Mutating a nanobody against a Halomonadaceae amidohydrolase-related domain-containing protein

Target sequence: MSKIVDAHAHVFTHQCQFANNPRHCPSYEAPLTTYLDLLDRWGIAHGVLVQPSFLGTHNDYLMECLRRHPKRLRGVAVLDPRVDDDELDEMETLGIQGSRLNWIGRTVDALQASQWRDLFCRLESRRWHVEIQAEGNTLLSILDLLAQWELDLVIDHFGRPKDNAWRDPVIDRLCEGKESQRYWVKCSAPYRSQGDGLSDVSKRLLESLGPHRLMWGSDWPWTEHEHLYSYEKALHDIGQWIPESELEQVTSETARRFYGFDG

Starting nanobody, numbered sequentially rather than by an antibody scheme: QVQLQESGGGLVQPGGSLRLSCAASGRDFTIAIASWFRQAPGKEREFVAVAIGPGVFAFYADSVQGRFTVSRDDAKNTVYLQMNSLKPEDTAVYYCAIVVKDSGGEFYDYWGQGTQVTVSA

The predicted pose of the binder on its target:
């Protein structure tokens, strides 16, 4: 296998417990065995499994997958803010060192509750990162809130820009903000952004943050966009966004270091 | 419709070199991804190399890193695998696997018929 890392994918089966009232609930399965076959097809050494939003805080399948493949896989959970430390300890043992905030169409006010602030303190103490799926002013507000803690922040899907690379306030914040040294960006899922020219977004991010802050992900299985995307297209797209001289860093070394695949 | 023609296999002594070619013919496409696989008798097919992006940069299996090099000539729609310092364990049927992008932006995965490489003392 090569040193490539797919830093963002989802797995689920019909046996998983689903969240109440998800924004979207797929009618199909995306089991671990199918994902591993995809990695093998392309010689990809490692994957980072991110808990899908429609499974909520029921991380059981994610944890099962990590138990089965502890050298090949790492995970990012979705946490209830009242999660106990014993559960966090177990997750950490399995290779989970991050929590994802799914804040599309939600207000930042919920994150100001004392139980969330307590969770962020606990994540900070553990040196867990926070991965953020949000866009626009919501993402900016979350970045302002999380500046209160010393947390590494992972920004999903280029920050889901809504405008071109030079006019988008999120891209400005990622590149020019005083907290930019805490940011990593997942170069993934172009269909979740409205802006043209993700090549220009990636160029700006590379010049500002450097390639050691960018990592590739497939976003498999492309929920709500399955007919628009493919694993082949994800591999093609990263080669279009990132100059050849930076491809090894963005498709391998950044994620290997960040998720601890190097040992 | 795209067709792949592989060539350049054969019998070689340990330490020798071979260059495999995979020529894609057809209309109105570009090569988006180029990869090589191999299958030894009685074993599962295994990854050798993949090239992504418009350049010639490629990722290699650990077993061939430093010995094998992928290259491509987009004007001829041809992908190459240069194999140096060959070892008996490199004996296999080698397959090219090419993803093309057609003029409508659709992606298609094509596999060559395979070419035998034999490294014998």
């Amino acid at each position: 296998m090569s040193k490539i890392v797919d830093a963002h994918a989802h797995v689920f089966t019909h046996q998983c417990q689903f969240a109440n009232n998800p924004r979207h609930c797929p009618s199909y399965e995306a089991p671990l065995t199918t994902y591993l076959d995809l990695l093998d097809r392309w010689g990809i050494a490692h994957g980072v499994l991110v808990q899908p939003s429609f499974l909520g805080t029921h991380n059981d399948y994610l944890m099962e997958c990590l138990r089965r493949h502890p050298k090949r896989l790492r995970g990012v959970a979705v946490l209830d803010p009242r999660v106990d430390d014993d559960e966090l300890d177990e997750m950490e043992t399995l290779g989970i060192q991050g929590s994802r905030l799914n804040w599309i169409g939600r207000t930042v006010d919920a994150l100001q509750a004392s139980q969330w602030r307590d969770l962020f303190c606990r994540l900070e103490s553990r040196r867990w990162h926070v991965e953020i799926q949000a866009e626009g002013n919501t993402l900016l507000s979350i970045l302002d809130l999380l500046a209160q803690w010393e947390l590494d922040l992972v920004i999903d899907h280029f920050g889901r820009p809504k405008d071109n690379a030079w006019r988008d306030p999120v891209i400005d914040r990622l590149c020019e903000g005083k907290e930019s040294q805490r940011y990593w960006v997942k170069c993934s899922a172009p269909y979740r952004s409205q802006g043209d020219g993700l090549s220009d977004v990636s160029k700006r991010l590379l010049e500002s943050l450097g390639p050691h802050r960018l990592m590739w992900g497939s976003d498999w299985p492309w929920t709500e966009h399955e007919h628009l995307y493919s694993y082949e297209k994800a591999l093609h797209d990263i080669g279009q966004w990132i100059p050849e001289s930076e491809l090894e860093q963005v498709t391998s070394e950044t994620a290997r270091r960040f998720y601890g695949f190097d040992g | 419709q795209v067709q792949l023609q592989e060539s350049g296999g054969g019998l070689v002594q340990p330490g020798g070199s071979l260059r495999l070619s995979c020529a894609a013919s057809g209309r109105d496409f570009t090569i988006a991804i180029a990869s090589w696989f191999r299958q030894a008798p009685g074993k599962e097919r295994e990854f050798v190399a993949v090239a992504i992006g418009p350049g010639v940069f490629a990722f290699y299996a650990d077993s061939v890193q430093g010995r094998f090099t992928v290259s491509r000539d987009d004007a001829k729609n041809t992908v190459y695998l240069q194999m140096n310092s060959l070892k008996p364990e490199d004996t296999a049927v080698y397959y090219c696997a090419i993803v093309v992008k057609d003029s409508g932006g659709e992606f298609y995965d094509y596999w060559g018929q395979g070419t035998q490489v034999t490294v014998s003392a």

All structures and binding changes here come from a model's predictions of each variant's interface, not from measurements.

1. Q: The starting nanobody is the first template, the design on which mutations are made. Its I33, in CDR1, packs against target W42, E232 and L235. Is predicted binding tighter, looser or the same with I to L at position 33? A: Looser. L33 keeps those partners, while binder V50 gains contact with target W42, and binder F59 with target S2 and T251. These contacts do not explain the decline. The template keeps I33.

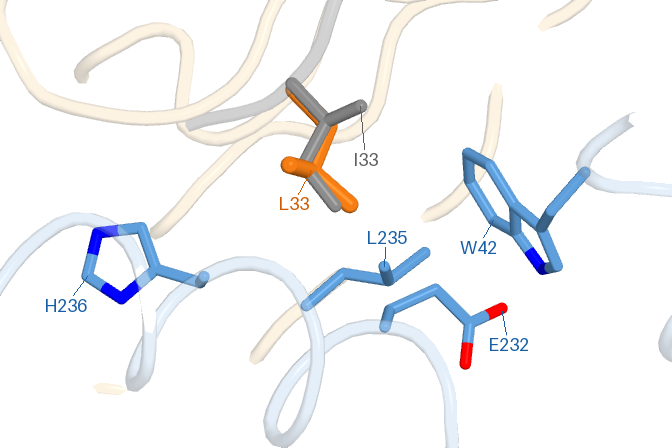
I to L at position 33 beside W42, E232, L235 and H236, with the old side chain gray, the new one orange and these target residues blue. Here and below, any dashes link polar atoms that lie close in one sampled model; some don't hold up in repeat predictions, and the text doesn't count them.

2. Q: Binder F107, in CDR3, rests on target K233 and H236. Is F to D at position 107 expected to increase affinity? A: No; a large decrease is expected. The model cannot place this variant reliably. Although D could in principle pair with K233, charge is probably a poor substitute for a broad ring lying against the helix.

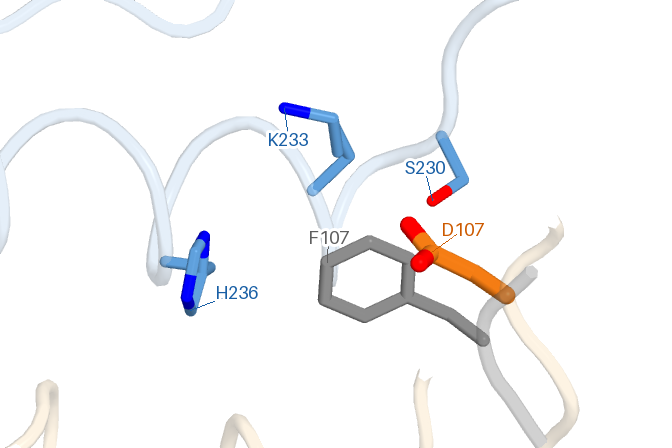
F to D at position 107, with target S230, K233 and H236.

3. Q: Binder framework residue A97 grazes target R41. In CDR3, D109 forms a salt bridge with R41 and lies near the like-charged target E232. Are A to K at position 97 and D to N at position 109 tolerated together? A: No, predicted affinity is lost. K97 meets target W42 and N109 only brushes E232. Binder W111 leaves R41, and target M1 trades packing with binder F47 for a backbone hydrogen bond with binder D62. Removing the salt bridge or adding positive charge near R41 could each be responsible.

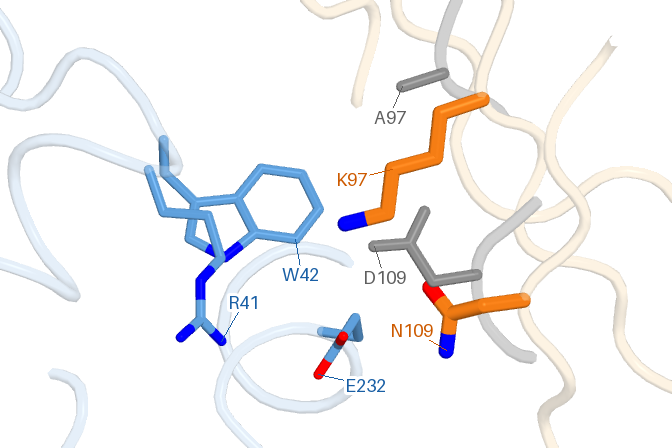
A to K at position 97 and D to N at position 109, with target R41, W42 and E232.

4. Q: Binder I33 sits against target W42, E232 and L235. What is the verdict on I to M at position 33: tighter, looser or the same? A: Much looser in the prediction, with no dependable binding pose. M is also hydrophobic but is longer and unbranched, which suggests that shape matters here too.

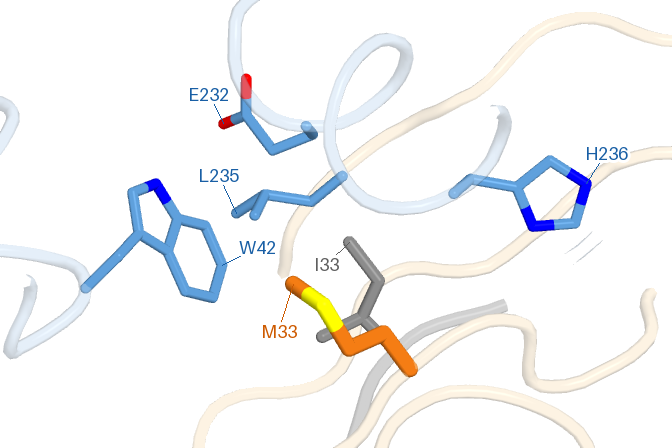
I to M at position 33, with target W42, E232, L235 and H236.

5. Q: Binder A32, in CDR1, lies against target H236. Is A to D at position 32 expected to raise affinity? A: No; a steep fall is expected. D32 keeps the contact and adds a hydrogen bond to H236, but binder F47 leaves target M1 and S2, and binder V56 loses its backbone hydrogen bond to target E244. The new bond may not repay the cost of stripping water from a charged group.

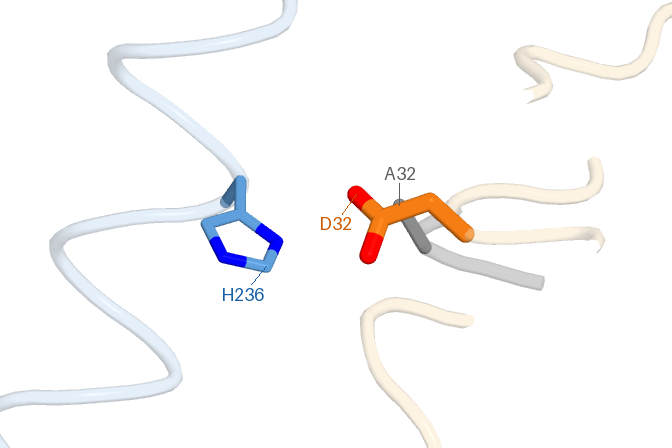
A to D at position 32, with target H236.

6. Q: Binder F57, in CDR2, packs against target E244 and E248, and its backbone hydrogen-bonds to E244. Is F to L at position 57 tolerated without loss of affinity? A: No, predicted affinity drops sharply. The modelled complex is too uncertain to show why. Branched L may fit this polar stretch of helix less well than a flat ring does.

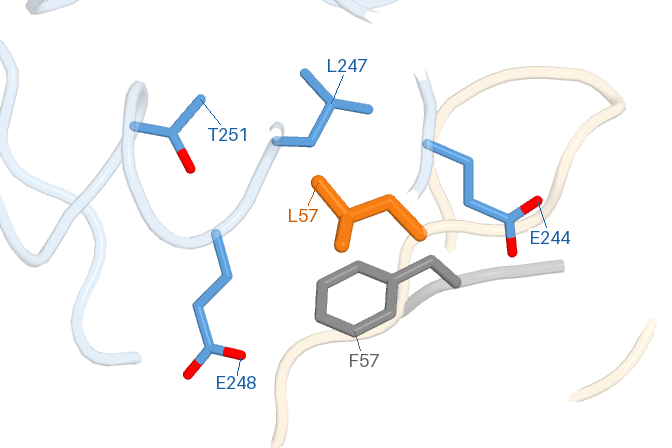
F to L at position 57, with target E244, L247, E248 and T251.

7. Q: Binder S35, in CDR1, only just reaches target R41. Does S to N at position 35 make predicted binding tighter, looser or the same? A: Looser. N35 now presses on target W42. The larger side chain may crowd this spot, so an added contact need not be a benefit.

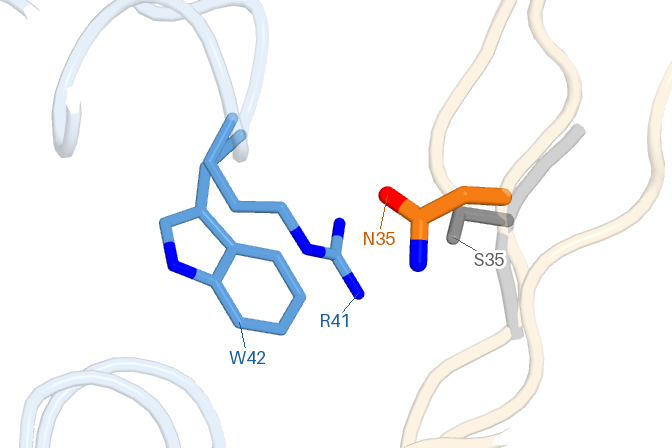
S to N at position 35, with target R41 and W42.

8. Q: Binder I33 contacts target W42, E232 and L235, while binder F57 lies on target E244 and E248 with a backbone hydrogen bond to E244. Are I to Y at position 33 and F to K at position 57 together expected to increase affinity? A: No; a large decrease is expected, and no trustworthy pose emerges. Y may be too bulky, or K may replace the ring poorly despite its acidic neighbors. The trial cannot separate these effects.

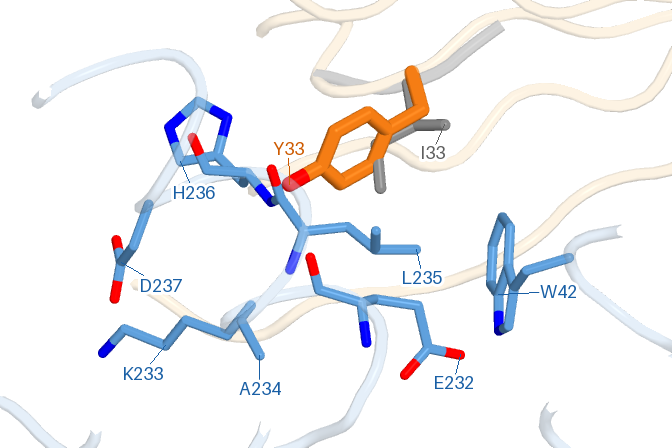
I to Y at position 33, overlaid on the template's pose, with target W42 and E232 through D237.

9. Q: Binder I52, in CDR2, lightly touches target L235, I238, L247 and T251. Is I to D at position 52 tolerated? A: No, a heavy loss of affinity is predicted, and the binder's placement becomes uncertain. These neighbors are mostly hydrophobic, so they probably offer a carboxylate little in exchange for the water it gives up.

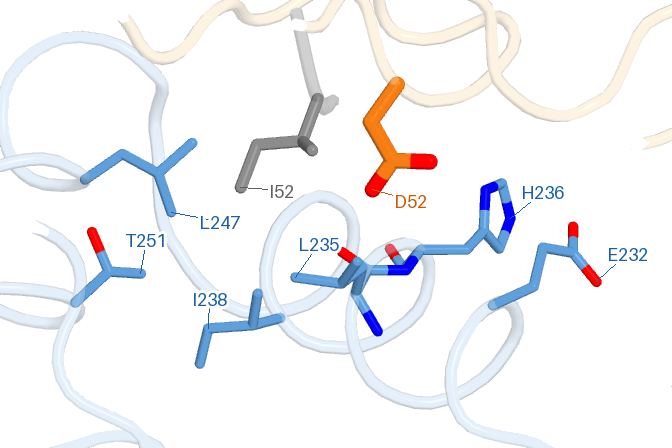
I to D at position 52, with target residues including L235, I238, L247 and T251.

10. Q: Binder V56, in CDR2, hydrogen-bonds to target E244 through its backbone. What is the verdict on V to S at position 56: tighter, looser or the same? A: Tighter, the model predicts. S56 keeps the backbone bond and adds a side-chain hydrogen bond to E244, although binder F47 loses contact with target M1. The likely reason is that a hydroxyl can donate to the carboxylate, which V's methyl groups cannot do. S56 joins the template.

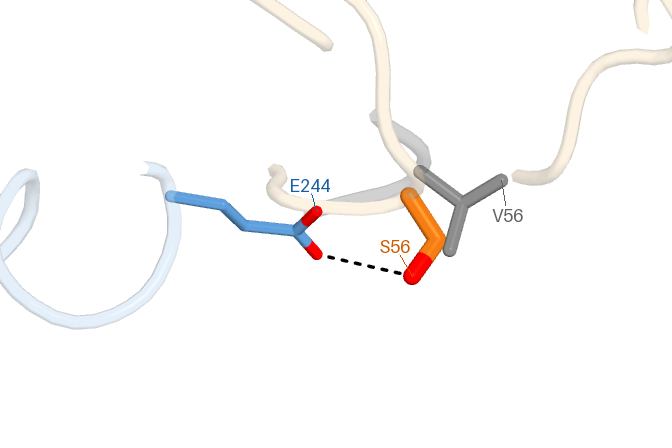
V to S at position 56, with target E244.

11. Q: Binder F57 now packs against target E244, L247 and E248, with a backbone hydrogen bond to E244, and G105 in CDR3 skims target K233. Are F to N at position 57 and G to A at position 105 expected to increase affinity? A: No; essentially no change is expected. N57 gives up L247 and E248 but retains the E244 contacts and adds a hydrogen bond to that residue's backbone. A105 still skims K233, while binder I52 and F59 settle against target L235 and L247, respectively. These gains may offset the missing ring. Neither mutation is kept.

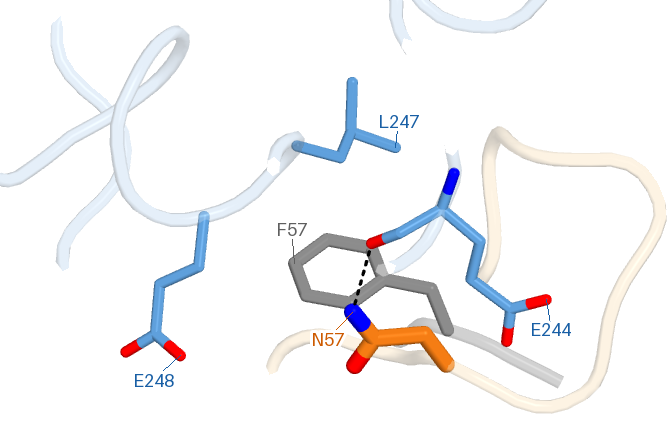
F to N at position 57, with target E244, L247 and E248.

12. Q: In this template, binder I33 contacts target W42 and E232, and G53 in CDR2 grazes target G239. Are I to L at position 33 and G to V at position 53 tolerated together? A: Yes, and predicted affinity even improves. L33 reaches target L235 and H236 as well as W42 and E232, and the V53 backbone hydrogen-bonds to target H236 and Q240. Binder S35 gains a hydrogen bond to target R41, and the backbones of binder D62 and target M1 form another. Since L33 alone was unfavorable in trial 1, its effect may depend on the CDR2 sequence, or V53 may outweigh it; V53 is untested alone. Both enter the template.

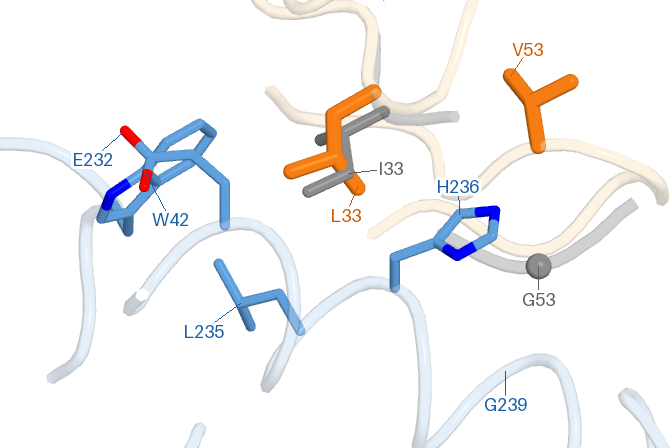
I to L at position 33 and G to V at position 53, with target W42, E232, L235, H236 and G239.

13. Q: Binder F57 now rests on target L247 and E248, and binder A97 brushes target R41. With F to N at position 57 and A to G at position 97, is predicted binding tighter, looser or the same? A: About the same. N57 lies against target E244 and hydrogen-bonds to its backbone, while G97 has no consistent partner. Binder I52 gains packing with target L235 and L247, and binder V53 with target G239. Binder S35 loses its hydrogen bond to R41, and binder V53 and S56 lose their backbone bonds to target H236 and E244, respectively. Gains and losses apparently cancel, and the template stands.

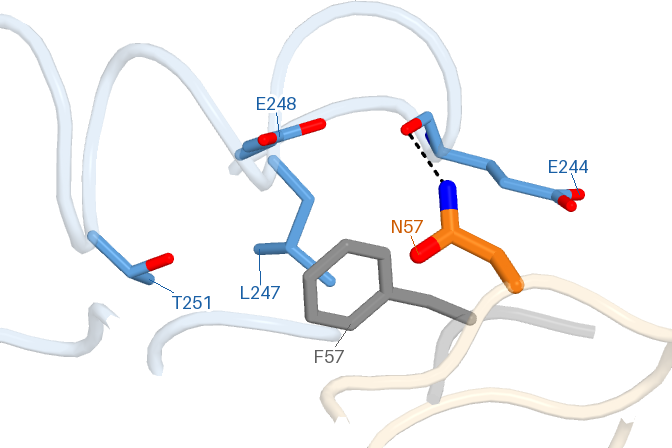
F to N at position 57, with target E244, L247, E248 and T251.

14. Q: Binder L33 nestles among target W42, E232, L235 and H236. Is L to K at position 33 expected to increase affinity? A: No; a large decrease is expected, and the model finds no convincing pose. Burying a charge beside W42 and L235 probably costs more than pairing with E232 could return.

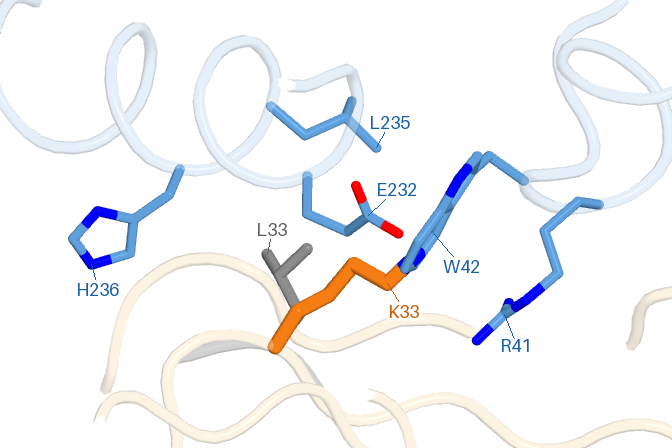
L to K at position 33, overlaid on the template's pose, with target R41, W42, E232, L235 and H236.

15. Q: Binder V99, in CDR3, packs against target W42 and E232. Is V to S at position 99 tolerated without loss of affinity? A: No, predicted affinity falls a long way, and the pose becomes unreliable. The same exchange helped at position 56, but here V's methyl groups likely provide nonpolar cover for W42 that a small hydroxyl cannot.

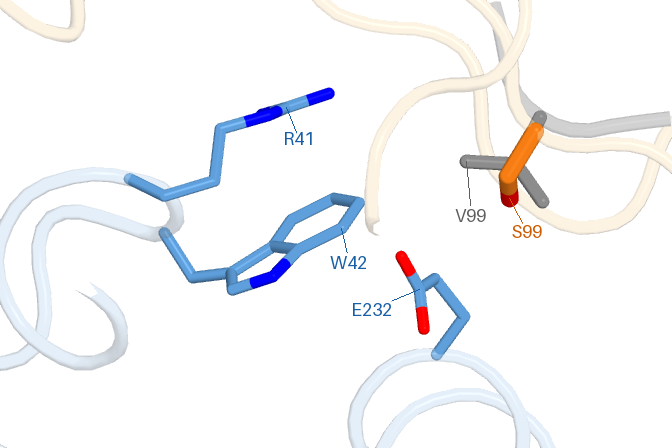
V to S at position 99, overlaid on the template's pose, with target R41, W42 and E232.

16. Q: Binder I52 now makes glancing contact with target L235, H236, I238, G239 and Q240. What is the verdict on I to N at position 52: tighter, looser or the same? A: Far looser by prediction, with no well-defined complex. Neutral N fares badly just as charged D did, suggesting that this position needs nonpolar bulk even though its contacts look slight.

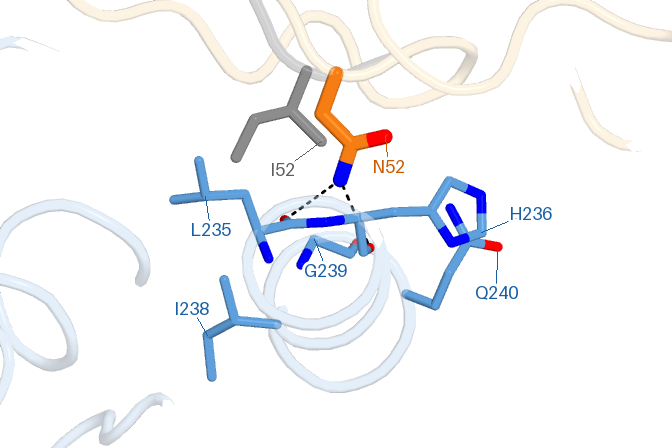
I to N at position 52, with target L235, H236, I238, G239 and Q240.

17. Q: Binder D109 forms a salt bridge with target R41 and lies close to the negative charge of target E232. Is D to E at position 109 expected to increase affinity? A: Yes, an increase is expected. E109 keeps both the salt bridge and the acidic neighbor. Binder V53 gains packing with target G239, E244 and L247 but loses its backbone bond to target H236. The bonds from binder S35 and D62 to target R41 and M1 also disappear. The longer side chain may hold R41 while letting CDR2 settle more closely. E109 is kept.

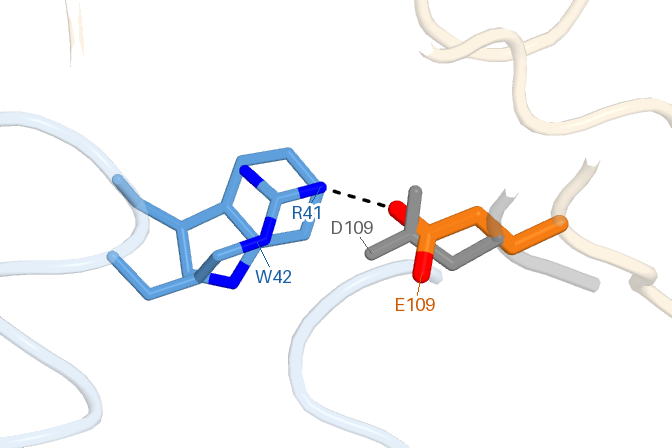
D to E at position 109, with target R41 and W42.

The best design carries L33, V53, S56 and E109, has a confidently modelled interface, and is predicted to bind far better than the start: QVQLQESGGGLVQPGGSLRLSCAASGRDFTIALASWFRQAPGKEREFVAVAIVPGSFAFYADSVQGRFTVSRDDAKNTVYLQMNSLKPEDTAVYYCAIVVKDSGGEFYEYWGQGTQVTVSA

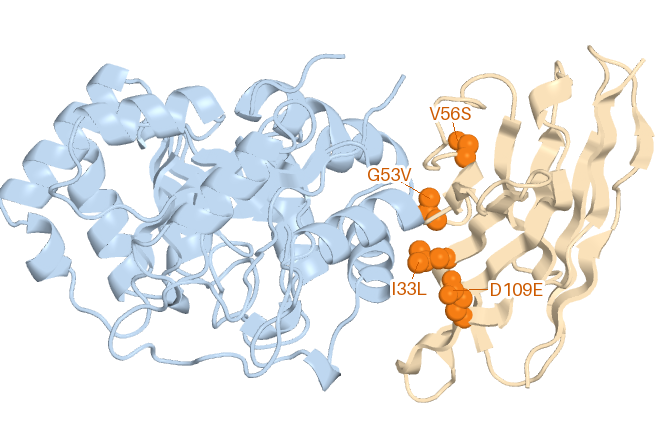
The final complex, with the target pale blue, the binder pale orange and the side chains that differ from the start shown as orange spheres.

The predictions favor a binder that covers target W42 and the helical surface around L235 with nonpolar side chains. That means branched I or L at binder position 33 (L helped only alongside V53, with S56 present), I at 52 and V at 99. They also favor a ring at binder position 107, against target K233 and H236, and small residues at 32 and 35.

For the target's charged residues, the predictions favor specific partners: a hydroxyl at binder position 56 for target E244, and an acid at 109, preferably E, for target R41. Binder position 57 suits F. N is roughly equivalent in the paired mutations made with S56 present, whereas L fares badly in the starting design.

The predictions argue against M or K at binder position 33, D at 32 or 107, N at 35, and polar replacements at 52 or 99. Y33 with K57, and K97 with N109, are disfavored as pairs. A new hydrogen bond or a nearby opposite charge is not enough by itself, and seems most useful where the nonpolar packing around target W42 stays intact.